# Editing a minibinder against a CRISPR-associated protein

A phenylalanine on a helix of the target, a CRISPR-associated protein from Bacillaceae, marked the site studied here. With a neighboring leucine and a second phenylalanine, it formed a nonpolar patch bordered by charged side chains.

Target sequence: MAMYRAEVEITGTRPILFNCFSPECIPLERKEKNGVAGNNPEEWKNTYKTTDEGFLYVDGSYIHRCLINAAKFTKRGLQSTLAATLDTLTDKLVFENRKVPNQERITTDASQEVYIDIRSVKMAKTSSRHIRYRLASSIGWKTSFSILWDSSLINKELLESVCHDAGLFVGIGDNRSNGFGRFEVNSFKAIPLRNRRNA

Starting minibinder, 76 residues: MSDEKLSLKEIWMALRIVSAALERNNFGEPQLQYDFLFIVKVAILNGELEKLKKYSKYLSLEVIKEAIEEARRSLS

The binder met this patch, made of target Phe169, Leu168 and Phe73, with its first two helices. Each candidate was made from the best design so far, the incumbent, and compared with it. No affinity was measured, and all structures and outcomes described here are predictions.

## The aromatic contact on helix 2

The first candidate changed binder phenylalanine 38 to tyrosine, at a ring that rested against target Phe73 and Phe169. Predicted binding was much weaker, and the edit was dropped. The binder could no longer be placed reliably on the target, perhaps because the added hydroxyl was hard to accommodate in a nonpolar contact.

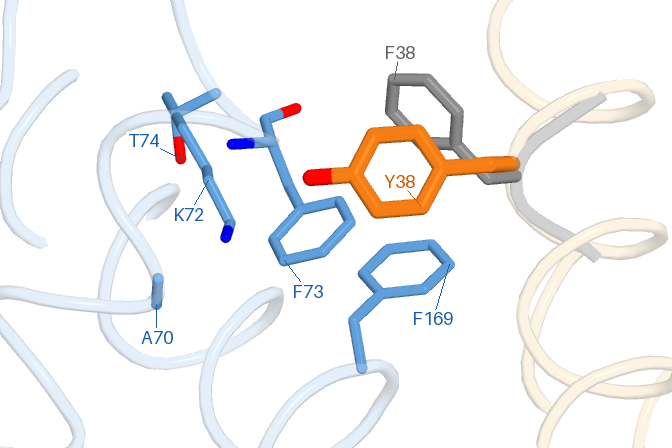
Phenylalanine 38 (gray) to tyrosine (orange), overlaid on the earlier design's pose, with target Ala70, Lys72, Phe73, Thr74 and Phe169 in blue. In every panel, a dashed line is a polar contact in that particular model; only those that persist from model to model count as bonds in the text.

Next came binder phenylalanine 38 to methionine, replacing the same ring with a flexible nonpolar chain. This was predicted to weaken binding sharply, so phenylalanine stayed. Again no dependable complex emerged. Together, the two edits suggested that the target's phenylalanines preferred a partner both flat and nonpolar.

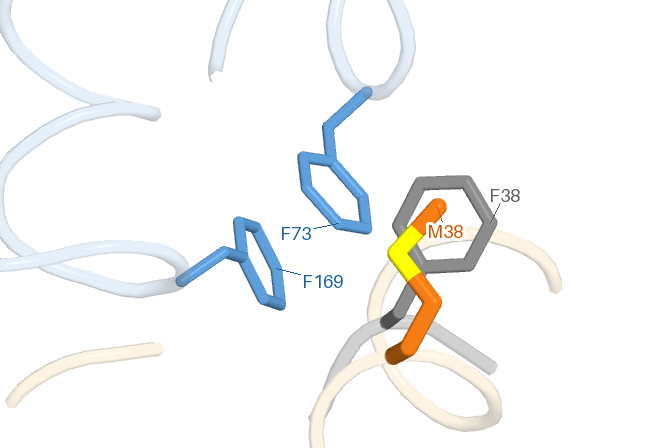
Phenylalanine 38 to methionine, with target Phe73 and Phe169.

## The flank of helix 1

Binder methionine 13 to lysine altered a residue with no persistent target contact. The edit was expected to enhance affinity greatly, and this candidate became the incumbent. Lys13 had no regular partner in that model either, but binder Arg16 gained contact with target Glu184 and a hydrogen bond to the backbone of target Phe183. Binder Gln31 and target Ser177 also formed a hydrogen bond between their backbones. Replacing a greasy side chain with a charged one may have helped the helix settle against the target, though any such effect was indirect.

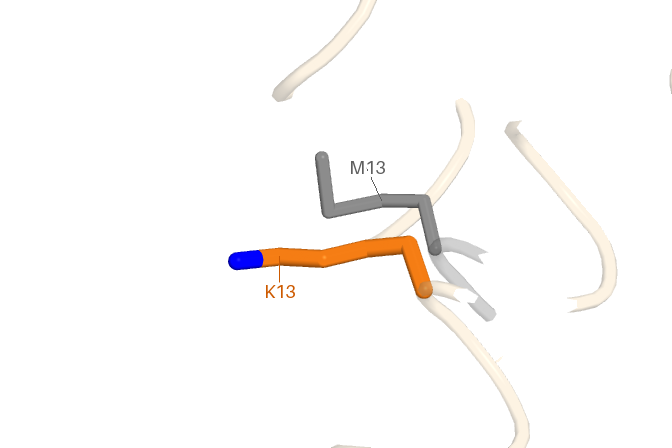
Methionine 13 to lysine, with no target residue near enough to draw.

## The leucines at the nonpolar patch

Binder leucine 37 to valine shortened a side chain that touched target Leu168 and Phe169. Predicted binding was weaker, and the incumbent stood. Val37 reached only Phe169, and the bond between binder Gln31 and target Ser177 disappeared. Valine probably lacked the length to span both residues, and its branching near the backbone generally suits helices less well.

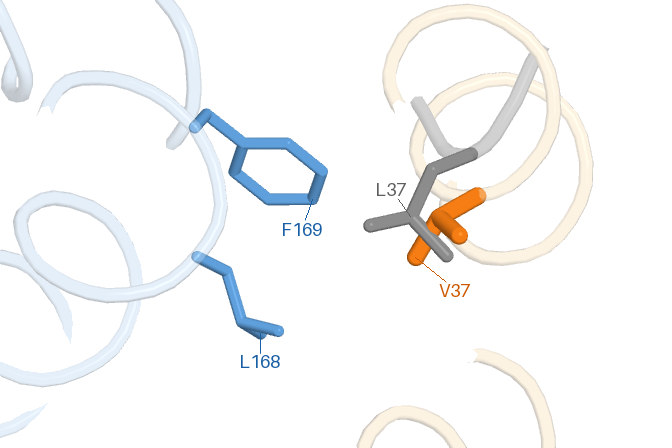
Leucine 37 to valine, with target Leu168 and Phe169.

One candidate combined binder leucine 15 to alanine with phenylalanine 38 to tyrosine. The leucine had leaned on target Leu168, and the phenylalanine on Phe73 and Phe169. The pair was expected to reduce affinity greatly, and neither edit was kept. Ala15 only grazed Leu168, while Tyr38 retained both aromatic partners. Binder Leu8 gained contact with target Leu158, but binder Trp12 lost target Glu160 and the Gln31 backbone bond vanished. Lost packing and an awkward hydroxyl could both have contributed, but their shares could not be separated.

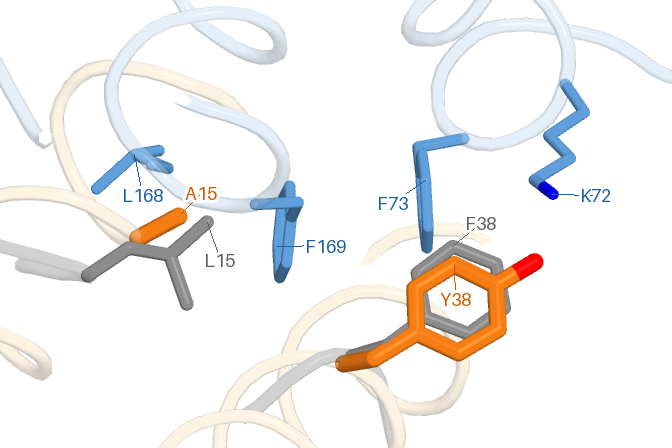
Leucine 15 to alanine and phenylalanine 38 to tyrosine, with target Lys72, Phe73, Leu168 and Phe169.

## The target's strand and nearby loops

Binder arginine 16 to glutamine changed a residue that touched target Thr13, Leu168 and Glu184 and hydrogen-bonded to the Phe183 backbone. The edit was predicted to strengthen binding and was carried forward. Gln16 kept all those partners except Thr13. Binder Lys9 regained a salt bridge with target Glu160, and binder Ser19 formed hydrogen bonds to target Arg14, although the Gln31 backbone bond was lost. A shorter, neutral side chain may have preserved the useful bond to Phe183 while easing the approach to positively charged Arg14.

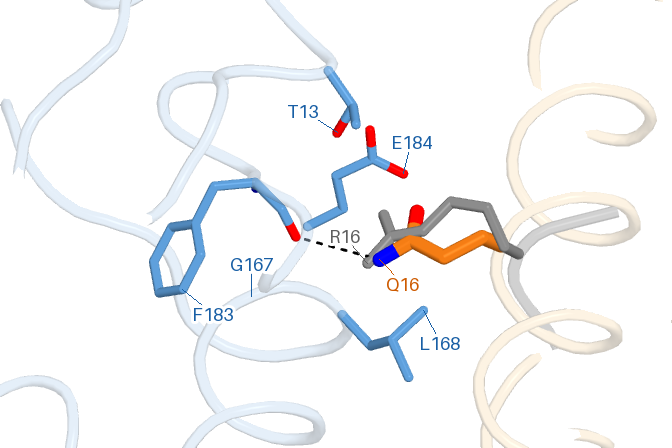
Arginine 16 to glutamine, with target Thr13, Leu168, Phe183 and Glu184.

In helix 2, binder proline 30 to tyrosine replaced a compact ring lying against target Asn178. This was expected to reduce affinity, so proline remained. Tyr30 touched both Asn178 and Gly179, and that broader contact did not explain the result. Proline's constraint on the backbone may have mattered more than added surface.

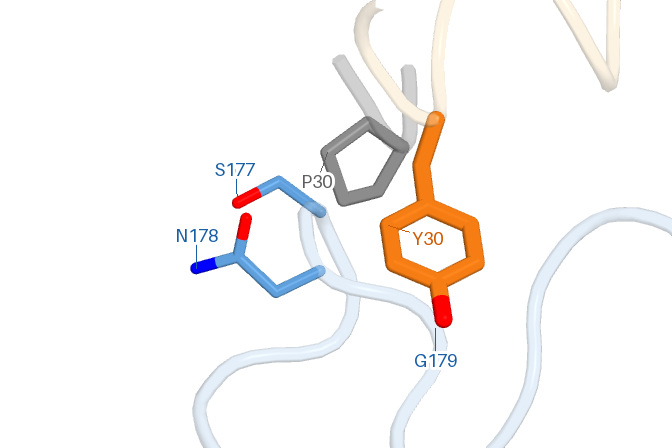
Proline 30 to tyrosine, with target Ser177, Asn178 and Gly179.

Binder serine 19 to proline edited the residue hydrogen-bonded to target Arg14. Predicted binding was far weaker, and the candidate was set aside. Its position on the target was uncertain. Proline lacks both serine's hydroxyl and the backbone amide hydrogen that a helix uses, so it plausibly disturbed helix 1 as well as the link to Arg14.

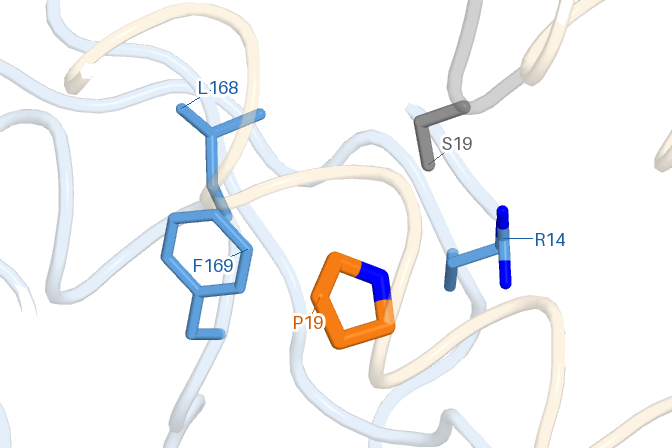
Serine 19 to proline, overlaid on the earlier design's pose, with target Arg14, Leu168 and Phe169.

## Around the target's central helix

Binder lysine 41 to glutamine changed a side chain that formed a salt bridge with target Asp165, hydrogen-bonded to the Phe73 backbone and lay along Phe169. The edit was predicted to weaken binding severely and was discarded. No trustworthy bound arrangement was found. Glutamine can donate hydrogen bonds, but it probably could not replace lysine's charge and reach.

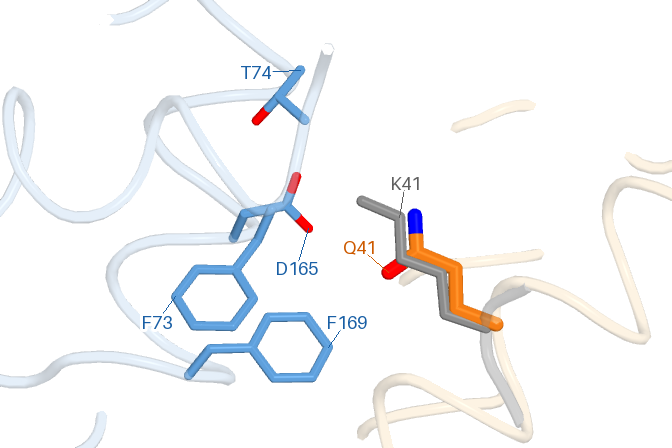
Lysine 41 to glutamine, overlaid on the earlier design's pose, with target Phe73, Thr74, Asp165 and Phe169.

Binder leucine 15 to phenylalanine enlarged the residue facing target Leu168. A large reduction in affinity was expected, and the incumbent kept its leucine. The modelled complex was too uncertain to assign contacts. A rigid ring may simply have been too bulky for the space that leucine filled.

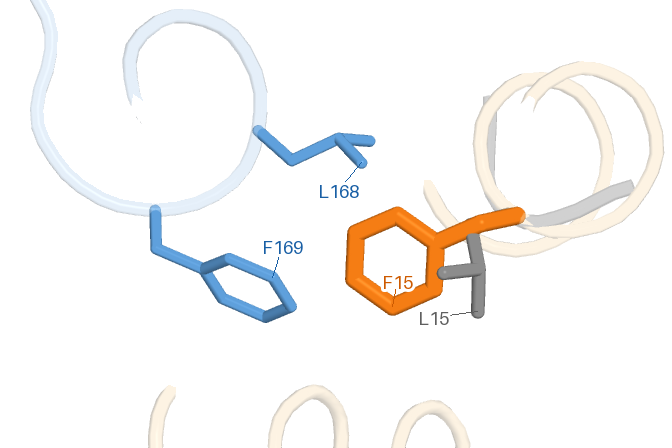
Leucine 15 to phenylalanine, overlaid on the earlier design's pose, with target Leu168 and Phe169.

Binder tyrosine 34 to histidine exchanged a ring that met target Gly179 and Arg182 and hydrogen-bonded to Arg14. Predicted binding was weaker, leaving tyrosine in place. His34 instead touched target Phe73 and Phe169 and bonded to the Phe169 backbone. The smaller ring apparently missed the loop residues, and its new partners did not seem to compensate.

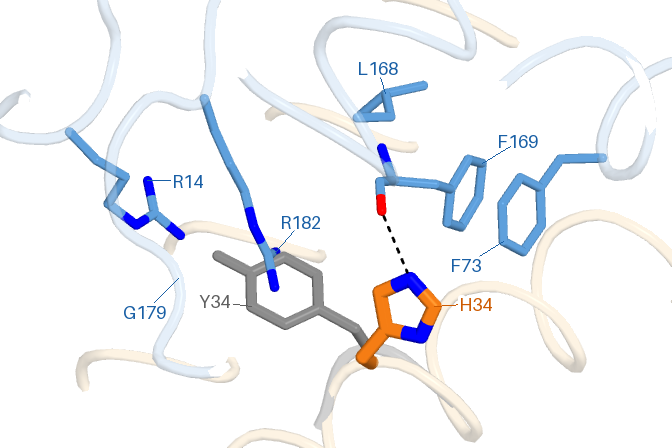
Tyrosine 34 to histidine, with target Arg14, Phe73, Phe169, Gly179 and Arg182.

Another candidate paired binder tryptophan 12 to tyrosine with serine 74 to isoleucine. The tryptophan had covered target Glu160, Ser161 and His164, whereas the serine, in helix 4, had no lasting contact. Predicted binding was stronger, and both edits entered the incumbent. Tyr12 kept Ser161 and His164, added target Leu168 and Asp165, and hydrogen-bonded to that aspartate. Binder Leu8 took over the Glu160 contact, while Ile74 still had no consistent partner. The hydroxyl's bond to a carboxylate offered a plausible explanation, but neither edit was tested alone.

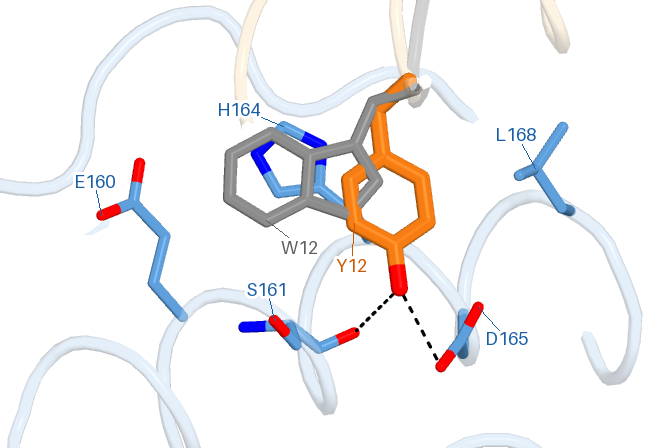
Tryptophan 12 to tyrosine, with target Glu160, Ser161, His164, Asp165 and Leu168.

Binder leucine 8 to phenylalanine altered the residue now resting on target Glu160. Predicted binding was essentially unchanged, and leucine was retained. Phe8 touched the same glutamate, suggesting that this polar edge offered little to a larger nonpolar group.

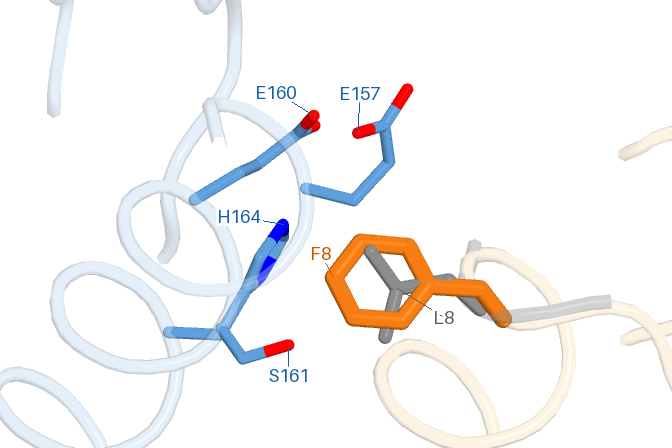
Leucine 8 to phenylalanine, with target Glu157, Glu160, Ser161 and His164.

Binder lysine 41 to asparagine revisited the side chain linking target Phe73, Asp165 and Phe169. It was expected to reduce affinity greatly and was not adopted. As with glutamine, the binder had no reliable placement. Both amides are neutral and shorter than lysine, so charge, length or both probably mattered.

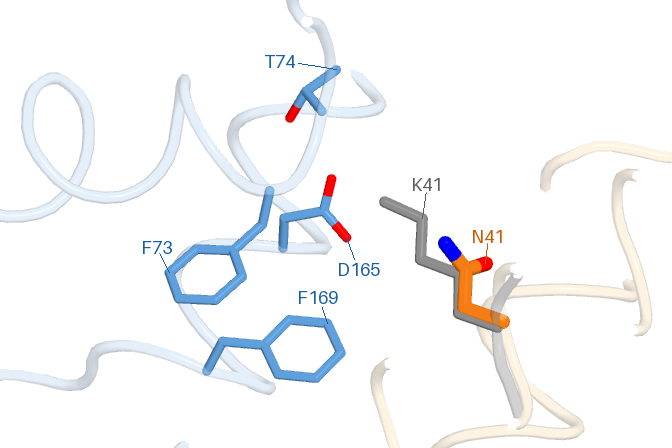
Lysine 41 to asparagine, overlaid on the earlier design's pose, with target Phe73, Thr74, Asp165 and Phe169.

## Helix 1 beside target Arg14

Binder alanine 20 to glycine removed a methyl group that made no sustained target contact. Expected affinity stayed about the same, and the incumbent was unchanged. Gly20 just brushed target Arg14, consistent with a position that contributed little directly.

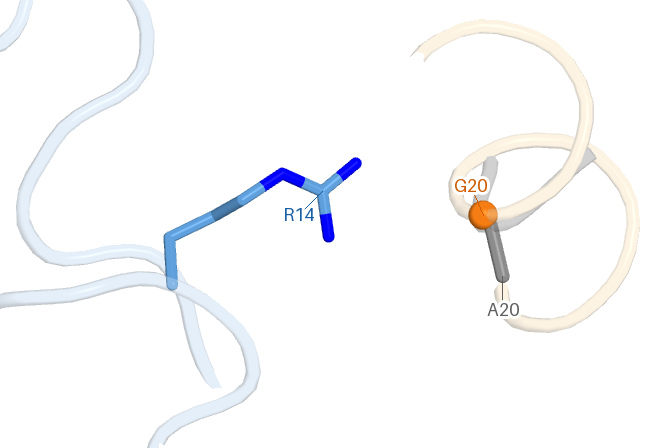
Alanine 20 to glycine, with target Arg14.

## The whole interface

The best design carried methionine 13 to lysine, arginine 16 to glutamine, tryptophan 12 to tyrosine and serine 74 to isoleucine. Its predicted binding was much stronger than that of the starting design. The interface was modelled with confidence, and binder Lys13 now formed a salt bridge with target Glu184.

Final sequence: MSDEKLSLKEIYKALQIVSAALERNNFGEPQLQYDFLFIVKVAILNGELEKLKKYSKYLSLEVIKEAIEEARRILS

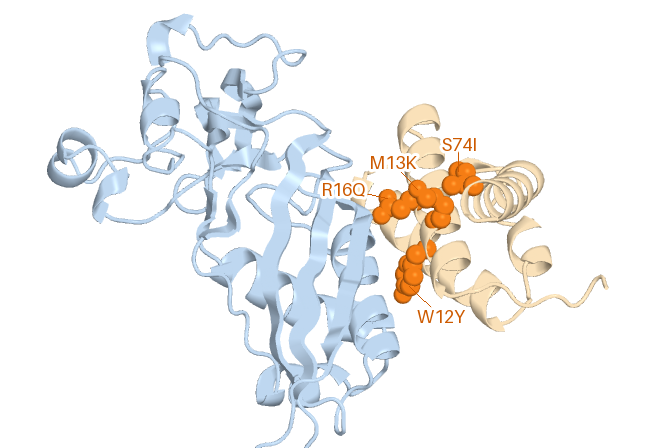
The final complex, with the target in pale blue, the binder in pale orange and side chains that differ from the start as orange spheres.

The predictions favored a closely fitted nonpolar center, with binder Leu15, Leu37 and Phe38 covering target Leu168, Phe169 and Phe73. Beside it, they favored a long, positive Lys41 reaching target Asp165. Binder Tyr12 bonded to the same aspartate, though its predicted benefit was seen only alongside Ile74.

Around the rim, the preferred binder had lysine at 13, a neutral hydrogen-bonding side chain at 16, serine at 19 facing target Arg14, and Pro30 and Tyr34 against the target's loop. Positions 8 and 20 were indifferent to the edits tried. The predictions argued against tyrosine or methionine at 38, extra bulk at 15 or 30, smaller side chains at 34 or 37, neutral amides at 41 and proline at 19.